# Side-chain substitutions in a minibinder against a DUF4864 protein

A surface that mixes hydrocarbon with charge poses a chemical problem: a binder must cover the nonpolar patches without stranding polar groups away from water. This site, on a DUF4864 domain-containing protein from Alphaproteobacteria, combined a helical region with a set of strands and their adjoining loops.

Target sequence: MLQKYMFILIAVCIASTAAGSDLSRTAPHPSLSPLDVVKIVMNALQKNDEPSKNRGIAVTFNFASPANKNITGPIERFVNMVSGPVYGQMVDHLGVVYEKIKIKGDSASIDVIIKVVSGKFVGFRFLLTKQRDNEFDETWMTDSVTPIEVISS

Starting 64-residue minibinder: MKEIDYEKEVKEYGPAYLKFIPALQAYLNGKISKEEFEKRVKNALDVTGLDEKKVKEFIKKYLN

Predicted structure:
């Protein structure tokens, strides 16, 4: 049982991580692709309270673009929003599937399907922009995350 | 100089419009050319699937 998943995972990881992705980063960096950003956010939310309370939400806010932060900040307001009934489904989730990312110039969109703690599946659309003309120049950041309908049942 | 109220516009049009507001603000402030602005708008439309007519009507609120 363990051997079949290890074989598949090893092959995928070698192919996908050789480009110098650093998924341990917790803040925007020019080396991160828009897919890397979404993976960092989803991984952080999966273990939201490690090593400290709401660290996953804080990491999510670190990657929120200045435009996003303009309407969702400061961090305390952002925590309240993400802890609510819609976005709280991402917190401590049981797993995520990444759909095919769309990238055109400085714009990207990716849908994710997550398994919530209740066992049901919910979807979210991440919209990202590569930053220009601000302190985060050349970095991908999240403009919005919105619920989408999952057609899987 | 027109300053865009991000929260007001997002309440009216939805959070996906944050893909357009910074570029529109930069254009209104003379920081980017019309050509660069139109390129950013086209690229954002291509990935979002938002109604192009509605986005252009939004933009027109600030042009003239």

No experiments informed this work; all structures and binding effects were computed. Each step modified the reference, meaning the best design so far, and was compared with it. Below, residues numbered 67 or higher belong to the target, and all others to the binder.

## p.Leu18Ala

Leu18, in the binder's second helix, packed against the target's Ala67, Ile71 and Asp143. Shortening it to alanine was predicted to weaken binding greatly. Ala18 only grazed those residues, and Glu7 lost its packing on Ile71. A methyl group was probably too small to fill the space.

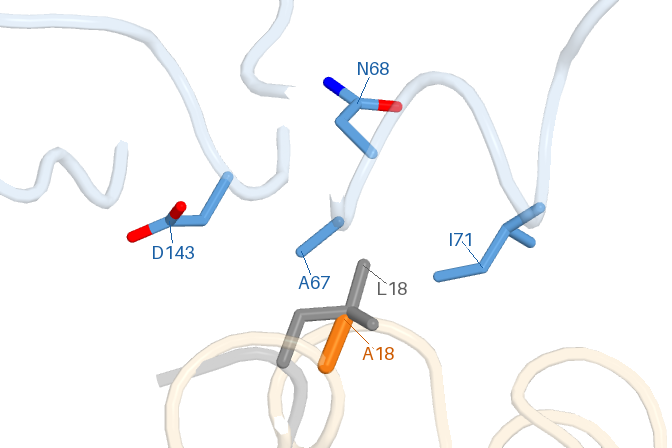
The p.Leu18Ala site near target Ala67, Ile71 and Asp143, with the old side chain gray, the new one orange and target residues blue. Dashes in these pictures mark polar contacts in a single prediction; the description keeps to bonds found in a majority of the models.

## p.Asn43Met

In the third helix, Asn43 rested against the target's Lys104. Methionine here was predicted to weaken binding severely, and no reliable pose emerged. A longer, nonpolar chain may have suited this polar edge poorly.

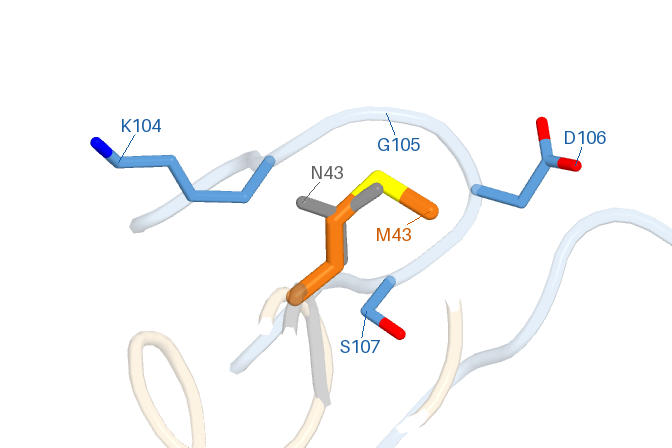
Substitution p.Asn43Met beside target Lys104, Gly105, Asp106 and Ser107.

## p.Leu18Phe

This step placed phenylalanine where Leu18 met Ala67, Ile71 and Asp143. Predicted binding weakened sharply, and the complex could not be modelled with confidence. Taken with the alanine result, this suggested a space that fitted leucine but not a rigid ring.

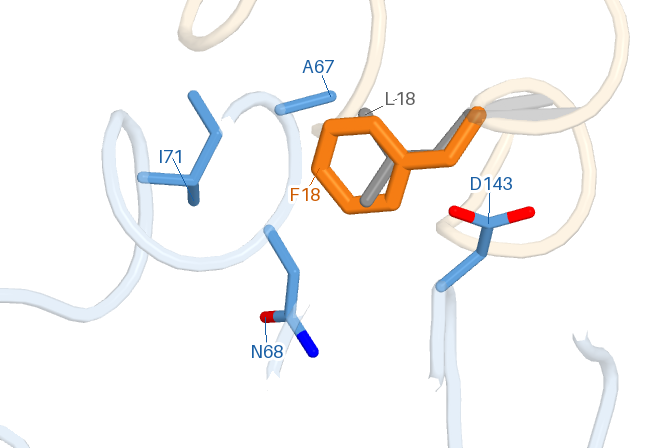
Substitution p.Leu18Phe with target Ala67, Asn68, Ile71 and Asp143.

## p.Arg40Ile

Arg40, in the third helix, lay against the target's Arg132 and formed a salt bridge with Asp133. Its replacement by isoleucine was predicted to weaken binding substantially. Ile40 made no lasting target contact, presumably lacking the reach and charge to engage this loop.

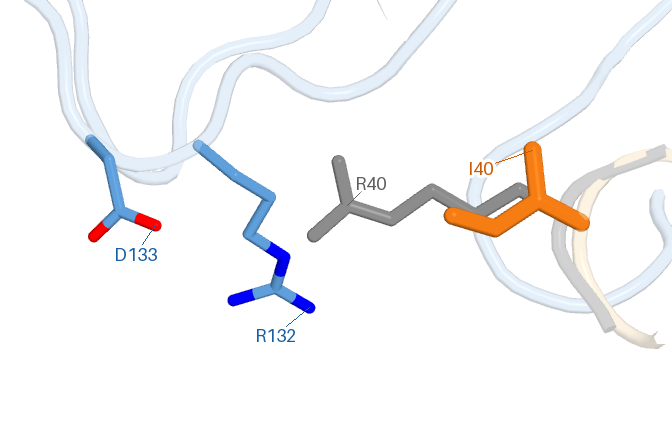
Substitution p.Arg40Ile near target Arg132 and Asp133.

## p.Val10Glu

Val10, in the first helix, packed on the target's Ile71. With glutamate there, binding was expected to weaken considerably. Glu10 still touched Ile71 and the Val47 backbone gained a hydrogen bond to Ser109, but Leu18 lost contact with Asp143. Placing a carboxylate against hydrocarbon may have carried a desolvation cost.

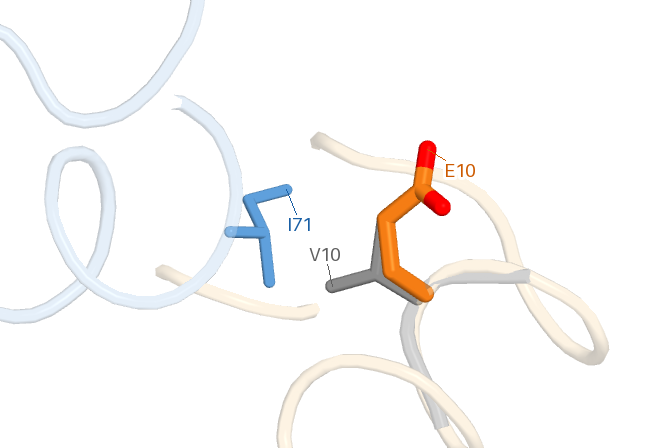
Substitution p.Val10Glu beside target Ile71.

## p.Ala16Ile

Ala16, in the second helix, barely reached the target's Leu127 and Ser144. Isoleucine was predicted to weaken binding by a wide margin. Although Ile16 packed on Leu127, Pro15 parted from Thr146 and Arg40 no longer packed on Arg132. Branching close to the backbone may have displaced the helix.

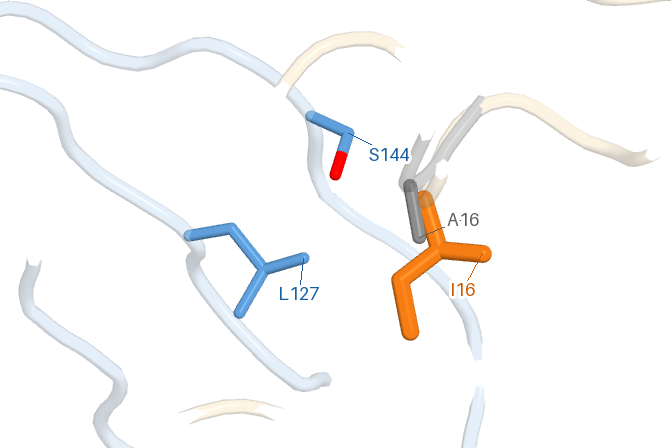
Substitution p.Ala16Ile with target Leu127 and Ser144.

## p.Val47Thr

Val47, in the third helix, nestled against the target's Lys102, Ile103, Lys104, Ser107, Ala108 and Ser109. Exchanging it for threonine produced a large predicted weakening of binding, with no dependable pose. Because the two residues are similar in shape, the likely cost was a hydroxyl where a methyl had packed.

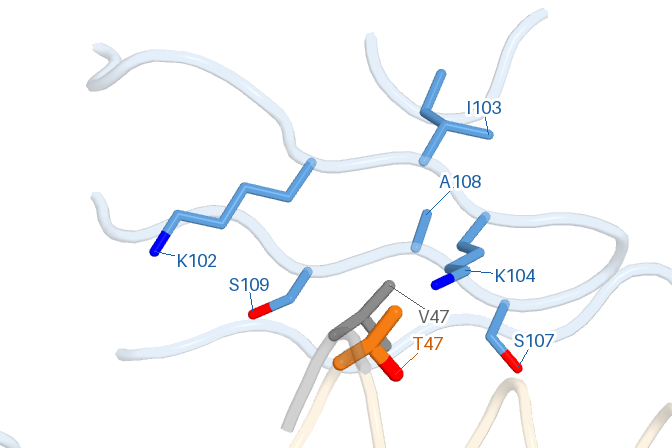
Substitution p.Val47Thr amid target Lys102, Lys104, Ser107 and Ser109.

## p.Val10Ala/p.Lys19Arg

Val10, which touched Ile71, became alanine, and Lys19 became arginine. From the second helix, the lysine had hydrogen-bonded to Ser107, Thr129 and the Leu128 backbone, formed a salt bridge with Asp143, and packed on Ser107, Leu127 and Asp143. The pair was predicted to weaken binding markedly.

Ala10 still reached Ile71, and Arg19 kept the polar bonds but stopped packing on Ser107 and Leu127. Glu7, Pro15 and Leu18 also lost packing. The interface appeared to loosen, though neither substitution could be blamed individually.

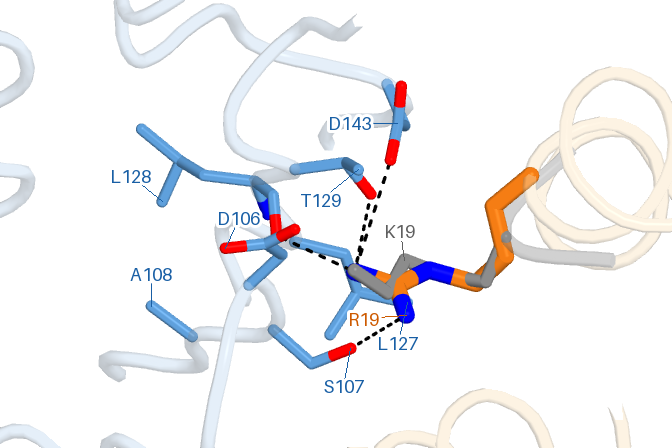
Substitution p.Lys19Arg with target Ser107, Leu127, Thr129 and Asp143.

## p.Asp46Pro/p.Val47Leu

In the third helix, Asp46 leaned on Lys104, while Val47 covered the strands from Lys102 to Ser109. Introducing proline and leucine, respectively, was predicted to weaken binding. Pro46 scarcely touched Lys104 and Leu47 missed Ile103. New backbone hydrogen bonds ran from Leu47 to Ser109 and from Thr48 to Arg125, but Tyr6, Lys19 and Pro22 each lost packing. Either proline's backbone constraint or leucine's length could have shifted the binder.

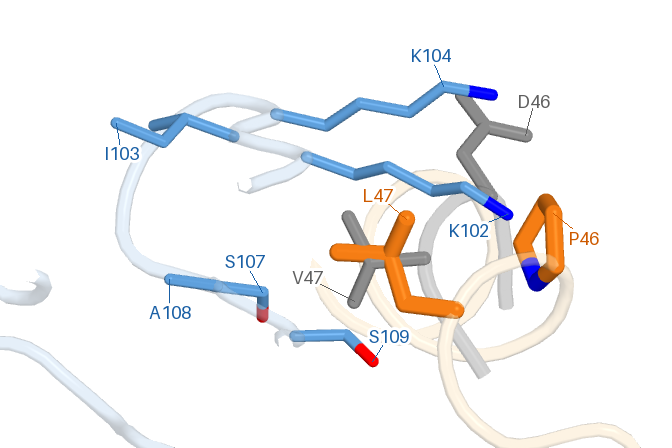
Substitutions p.Asp46Pro/p.Val47Leu near target Lys102, Lys104 and Ser109.

## p.Lys42Gln

Lys42, in the third helix, had no persistent target contact. Glutamine left predicted binding essentially unchanged. It too stayed clear of the target, which probably explained the indifference, and the starting design remained the reference.

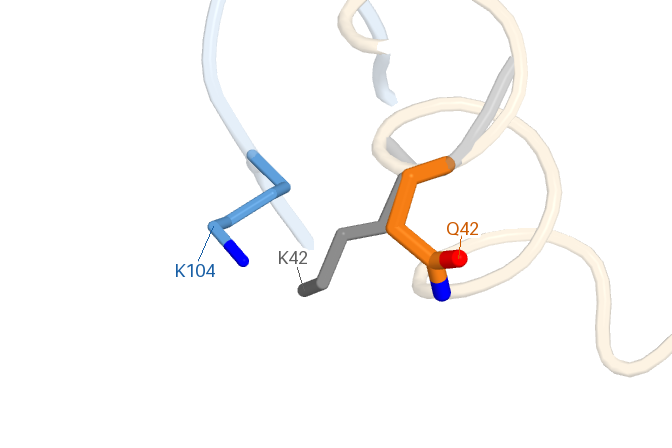
Substitution p.Lys42Gln with target Lys104.

## p.Ala16Asn/p.Lys19His

Asparagine replaced Ala16, which skimmed Leu127 and Ser144, and histidine replaced Lys19, which bonded to Ser107, Leu128, Thr129 and Asp143. Together they were predicted to strengthen binding, and this design became the reference.

Asn16 packed on Leu127 and hydrogen-bonded to Ser144. His19 hydrogen-bonded to Ser107 and Asp143 while packing on Ser107, Leu127, Leu128 and Thr129. The lysine's salt bridge disappeared, as did Arg40's packing on Arg132. Compact side chains able both to pack and to hydrogen-bond plausibly suited these mixed strands, although their separate contributions were unresolved.

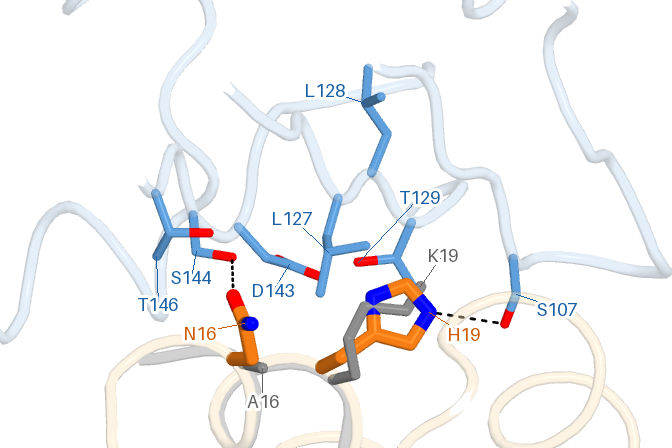
Substitutions p.Ala16Asn/p.Lys19His with target Ser107, Leu127, Asp143 and Ser144.

## p.Asp46Trp

In the new reference, Asp46 packed on Lys104 and formed a salt bridge with it. Tryptophan was predicted to have little effect on binding and was not retained. Trp46 packed on Lys102 and Lys104, and its backbone hydrogen-bonded to Lys102, perhaps offsetting the lost ion pair.

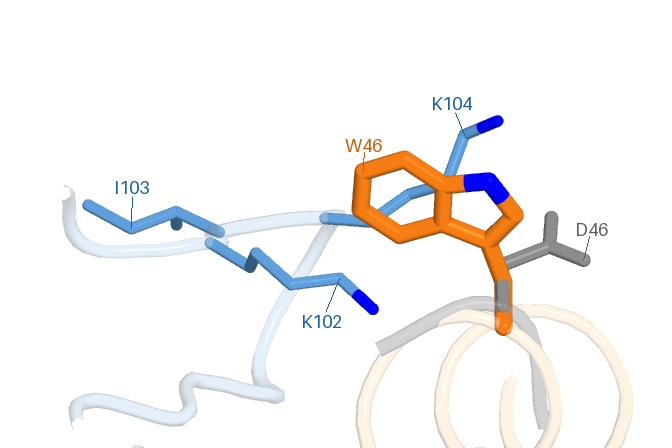
Substitution p.Asp46Trp beside target Lys102, Ile103 and Lys104.

## p.Arg40Gln/p.Lys42Arg

Arg40, now only brushing Arg132, became glutamine, while Lys42, close to the like charge of Lys104, became arginine. The prediction was for much weaker binding, without a trustworthy pose. The slight contacts of the original residues did not explain so large a loss.

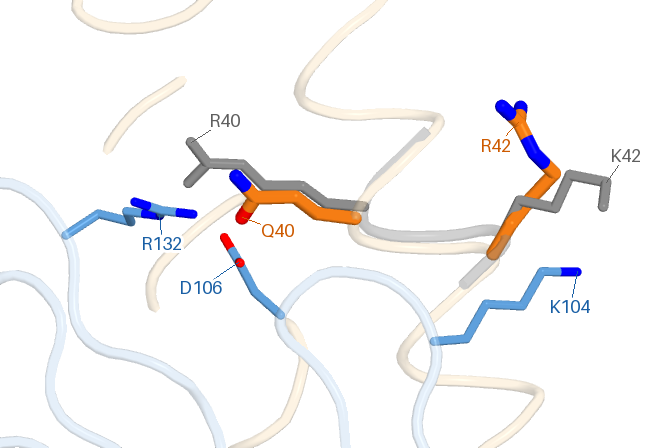
Substitutions p.Arg40Gln/p.Lys42Arg laid onto the reference pose, near target Lys104, Asp106 and Arg132.

## p.Pro15Gly/p.Leu18Ser

In the second helix, Pro15 packed on Thr146, and Leu18 on Ala67, Ile71 and Asp143. Changing them to glycine and serine was predicted to weaken binding greatly. Gly15 merely grazed Ser144. Ser18 hydrogen-bonded to the Asp143 backbone and His19 to Thr129, but these bonds apparently could not repay the lost packing and added flexibility.

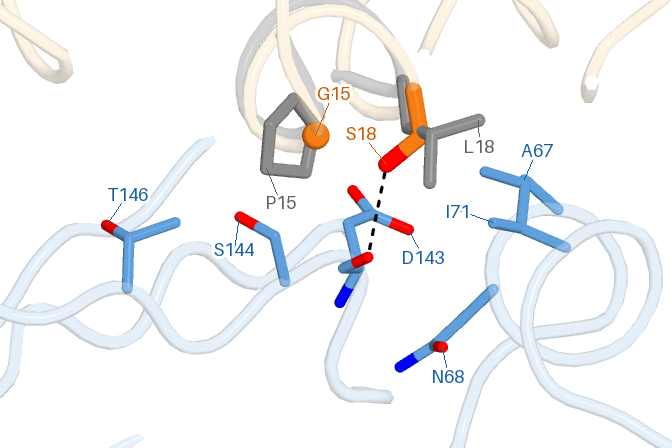
Substitutions p.Pro15Gly/p.Leu18Ser with target Ala67, Ile71, Asp143 and Thr146.

## p.His19Arg/p.Val47Asn

Arginine replaced His19, which bonded to Ser107 and Asp143, and asparagine replaced Val47 on the strands around Ala108. Computed binding weakened drastically, and no convincing pose was found. A polar residue at position 47 recalled the threonine result, but the arginine might equally have contributed.

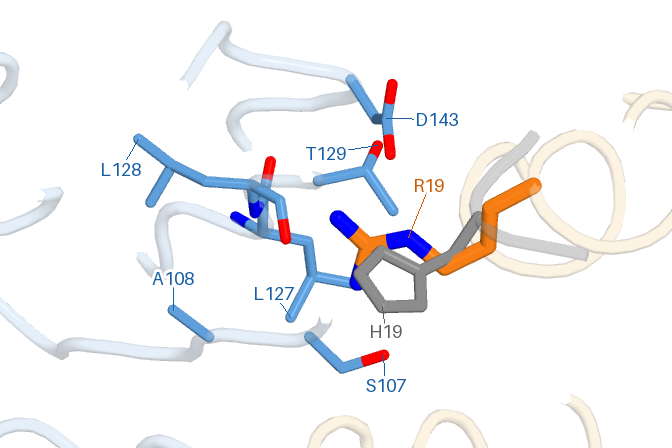
Substitution p.His19Arg in the variant laid onto the reference pose, with target Ser107, Leu127, Thr129 and Asp143.

## p.Val47Leu

Leucine was next introduced alone at Val47, which lay against Lys102 to Lys104 and Ser107 to Ser109. It was predicted to weaken binding heavily. Leu47 kept much of the packing but missed Ile103 and Ser109, suggesting that this patch required valine's compact shape as well as its nonpolar character.

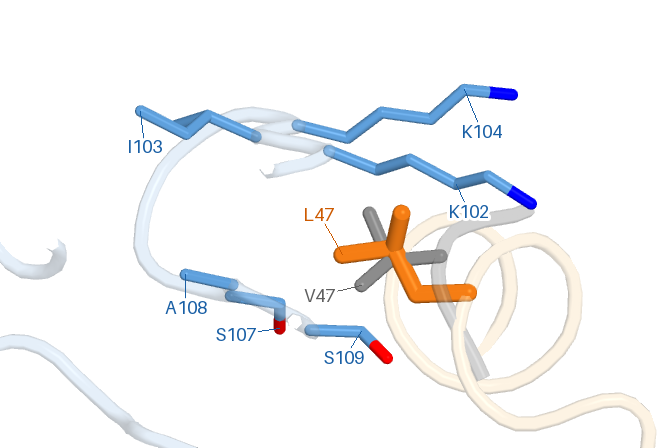
Substitution p.Val47Leu with target Lys102, Ile103, Ala108 and Ser109.

## p.Arg40Asp

Aspartate took the place of Arg40, which lightly touched Arg132. This charge reversal was predicted to weaken binding. Asp40 lay near the target's Asp106, while Leu18 lost packing on Asp143 and His19 on Leu128. Repulsion between the carboxylates may have contributed.

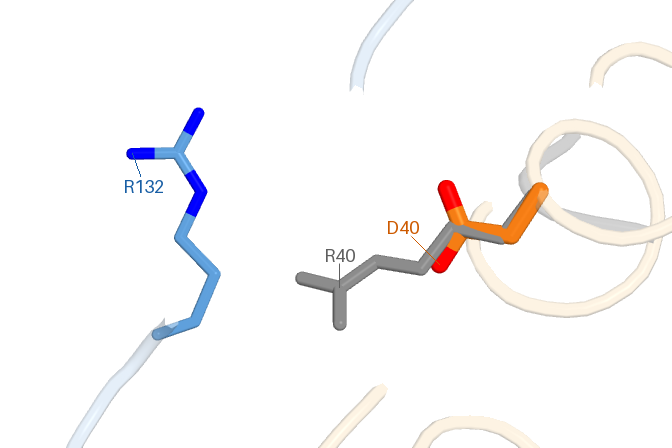
Substitution p.Arg40Asp near target Arg132.

## p.Thr48Ala

Thr48, in the third helix, packed on the target's Leu127. Alanine was predicted to strengthen binding, and the variant became the reference. Ala48 still met Leu127 and the Val47 backbone gained a hydrogen bond to Ser109, although Asp46 stopped packing on Lys104. A small, helix-favoring residue without a hydroxyl probably sat more comfortably against leucine.

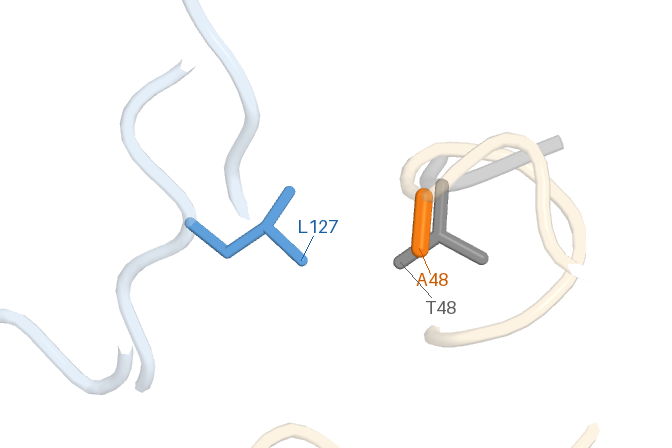
Substitution p.Thr48Ala beside target Leu127.

## p.Tyr6Leu/p.Asp46Glu

Tyr6, in the first helix, packed on Ala67, and Asp46 formed a salt bridge with Lys104. Replacing them with leucine and glutamate was predicted to weaken binding, so the reference stood. Leu6 touched Ala67, Asn70 and Ile71, and Glu46 added packing to the salt bridge. Ile21 and Pro22 gained contacts, and His19 exchanged packing on Thr129 for a hydrogen bond. This richer set of contacts did not account for the decline.

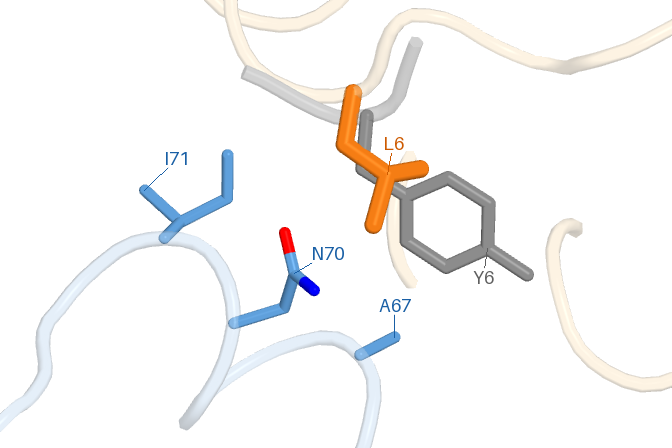
Substitution p.Tyr6Leu with target Ala67, Asn70 and Ile71.

## The resulting design and the site's preferences

The best design carried p.Ala16Asn/p.Lys19His/p.Thr48Ala. It had a confidently modelled interface and was predicted to bind more strongly than the starting design.

Final sequence: MKEIDYEKEVKEYGPNYLHFIPALQAYLNGKISKEEFEKRVKNALDVAGLDEKKVKEFIKKYLN

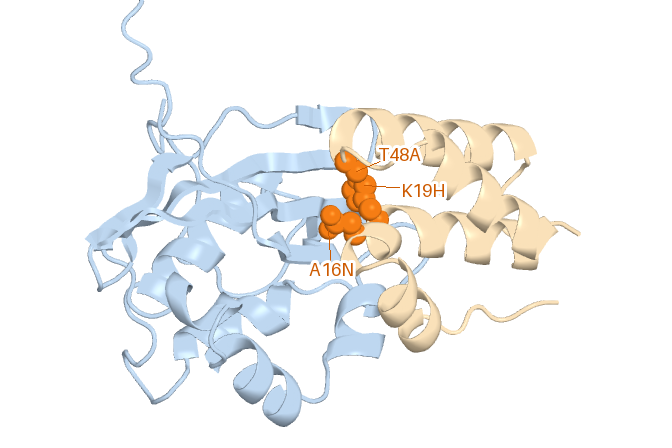
The final complex, with the target pale blue, the binder pale orange and side chains differing from the start as orange spheres.

On the target's helical region, the predictions favored medium-sized aliphatic side chains: Leu18 against Ala67 and Ile71, and Val10 against Ile71. Tyr6 on Ala67 and the Glu7 salt bridge to Arg77 flanked them. On the strands, they favored valine at position 47 and alanine at 48, with Asn16 and His19 as a pair that packed around Leu127 and hydrogen-bonded to Ser144 and Asp143. Pro15 covered Thr146, and Asn43 and Asp46 met Lys104.

Position 46 tolerated tryptophan, and position 42 glutamine. The predictions disfavored shrinking or enlarging Leu18, making Val47 polar or longer, and introducing glutamate at 10, isoleucine at 16 or methionine at 43. Every variant that replaced Arg40 also fared worse, despite its fading contact. Overall, the predictions favored side chains closely matched in size and polarity to their patch of the target, and extra contacts alone were a poor guide.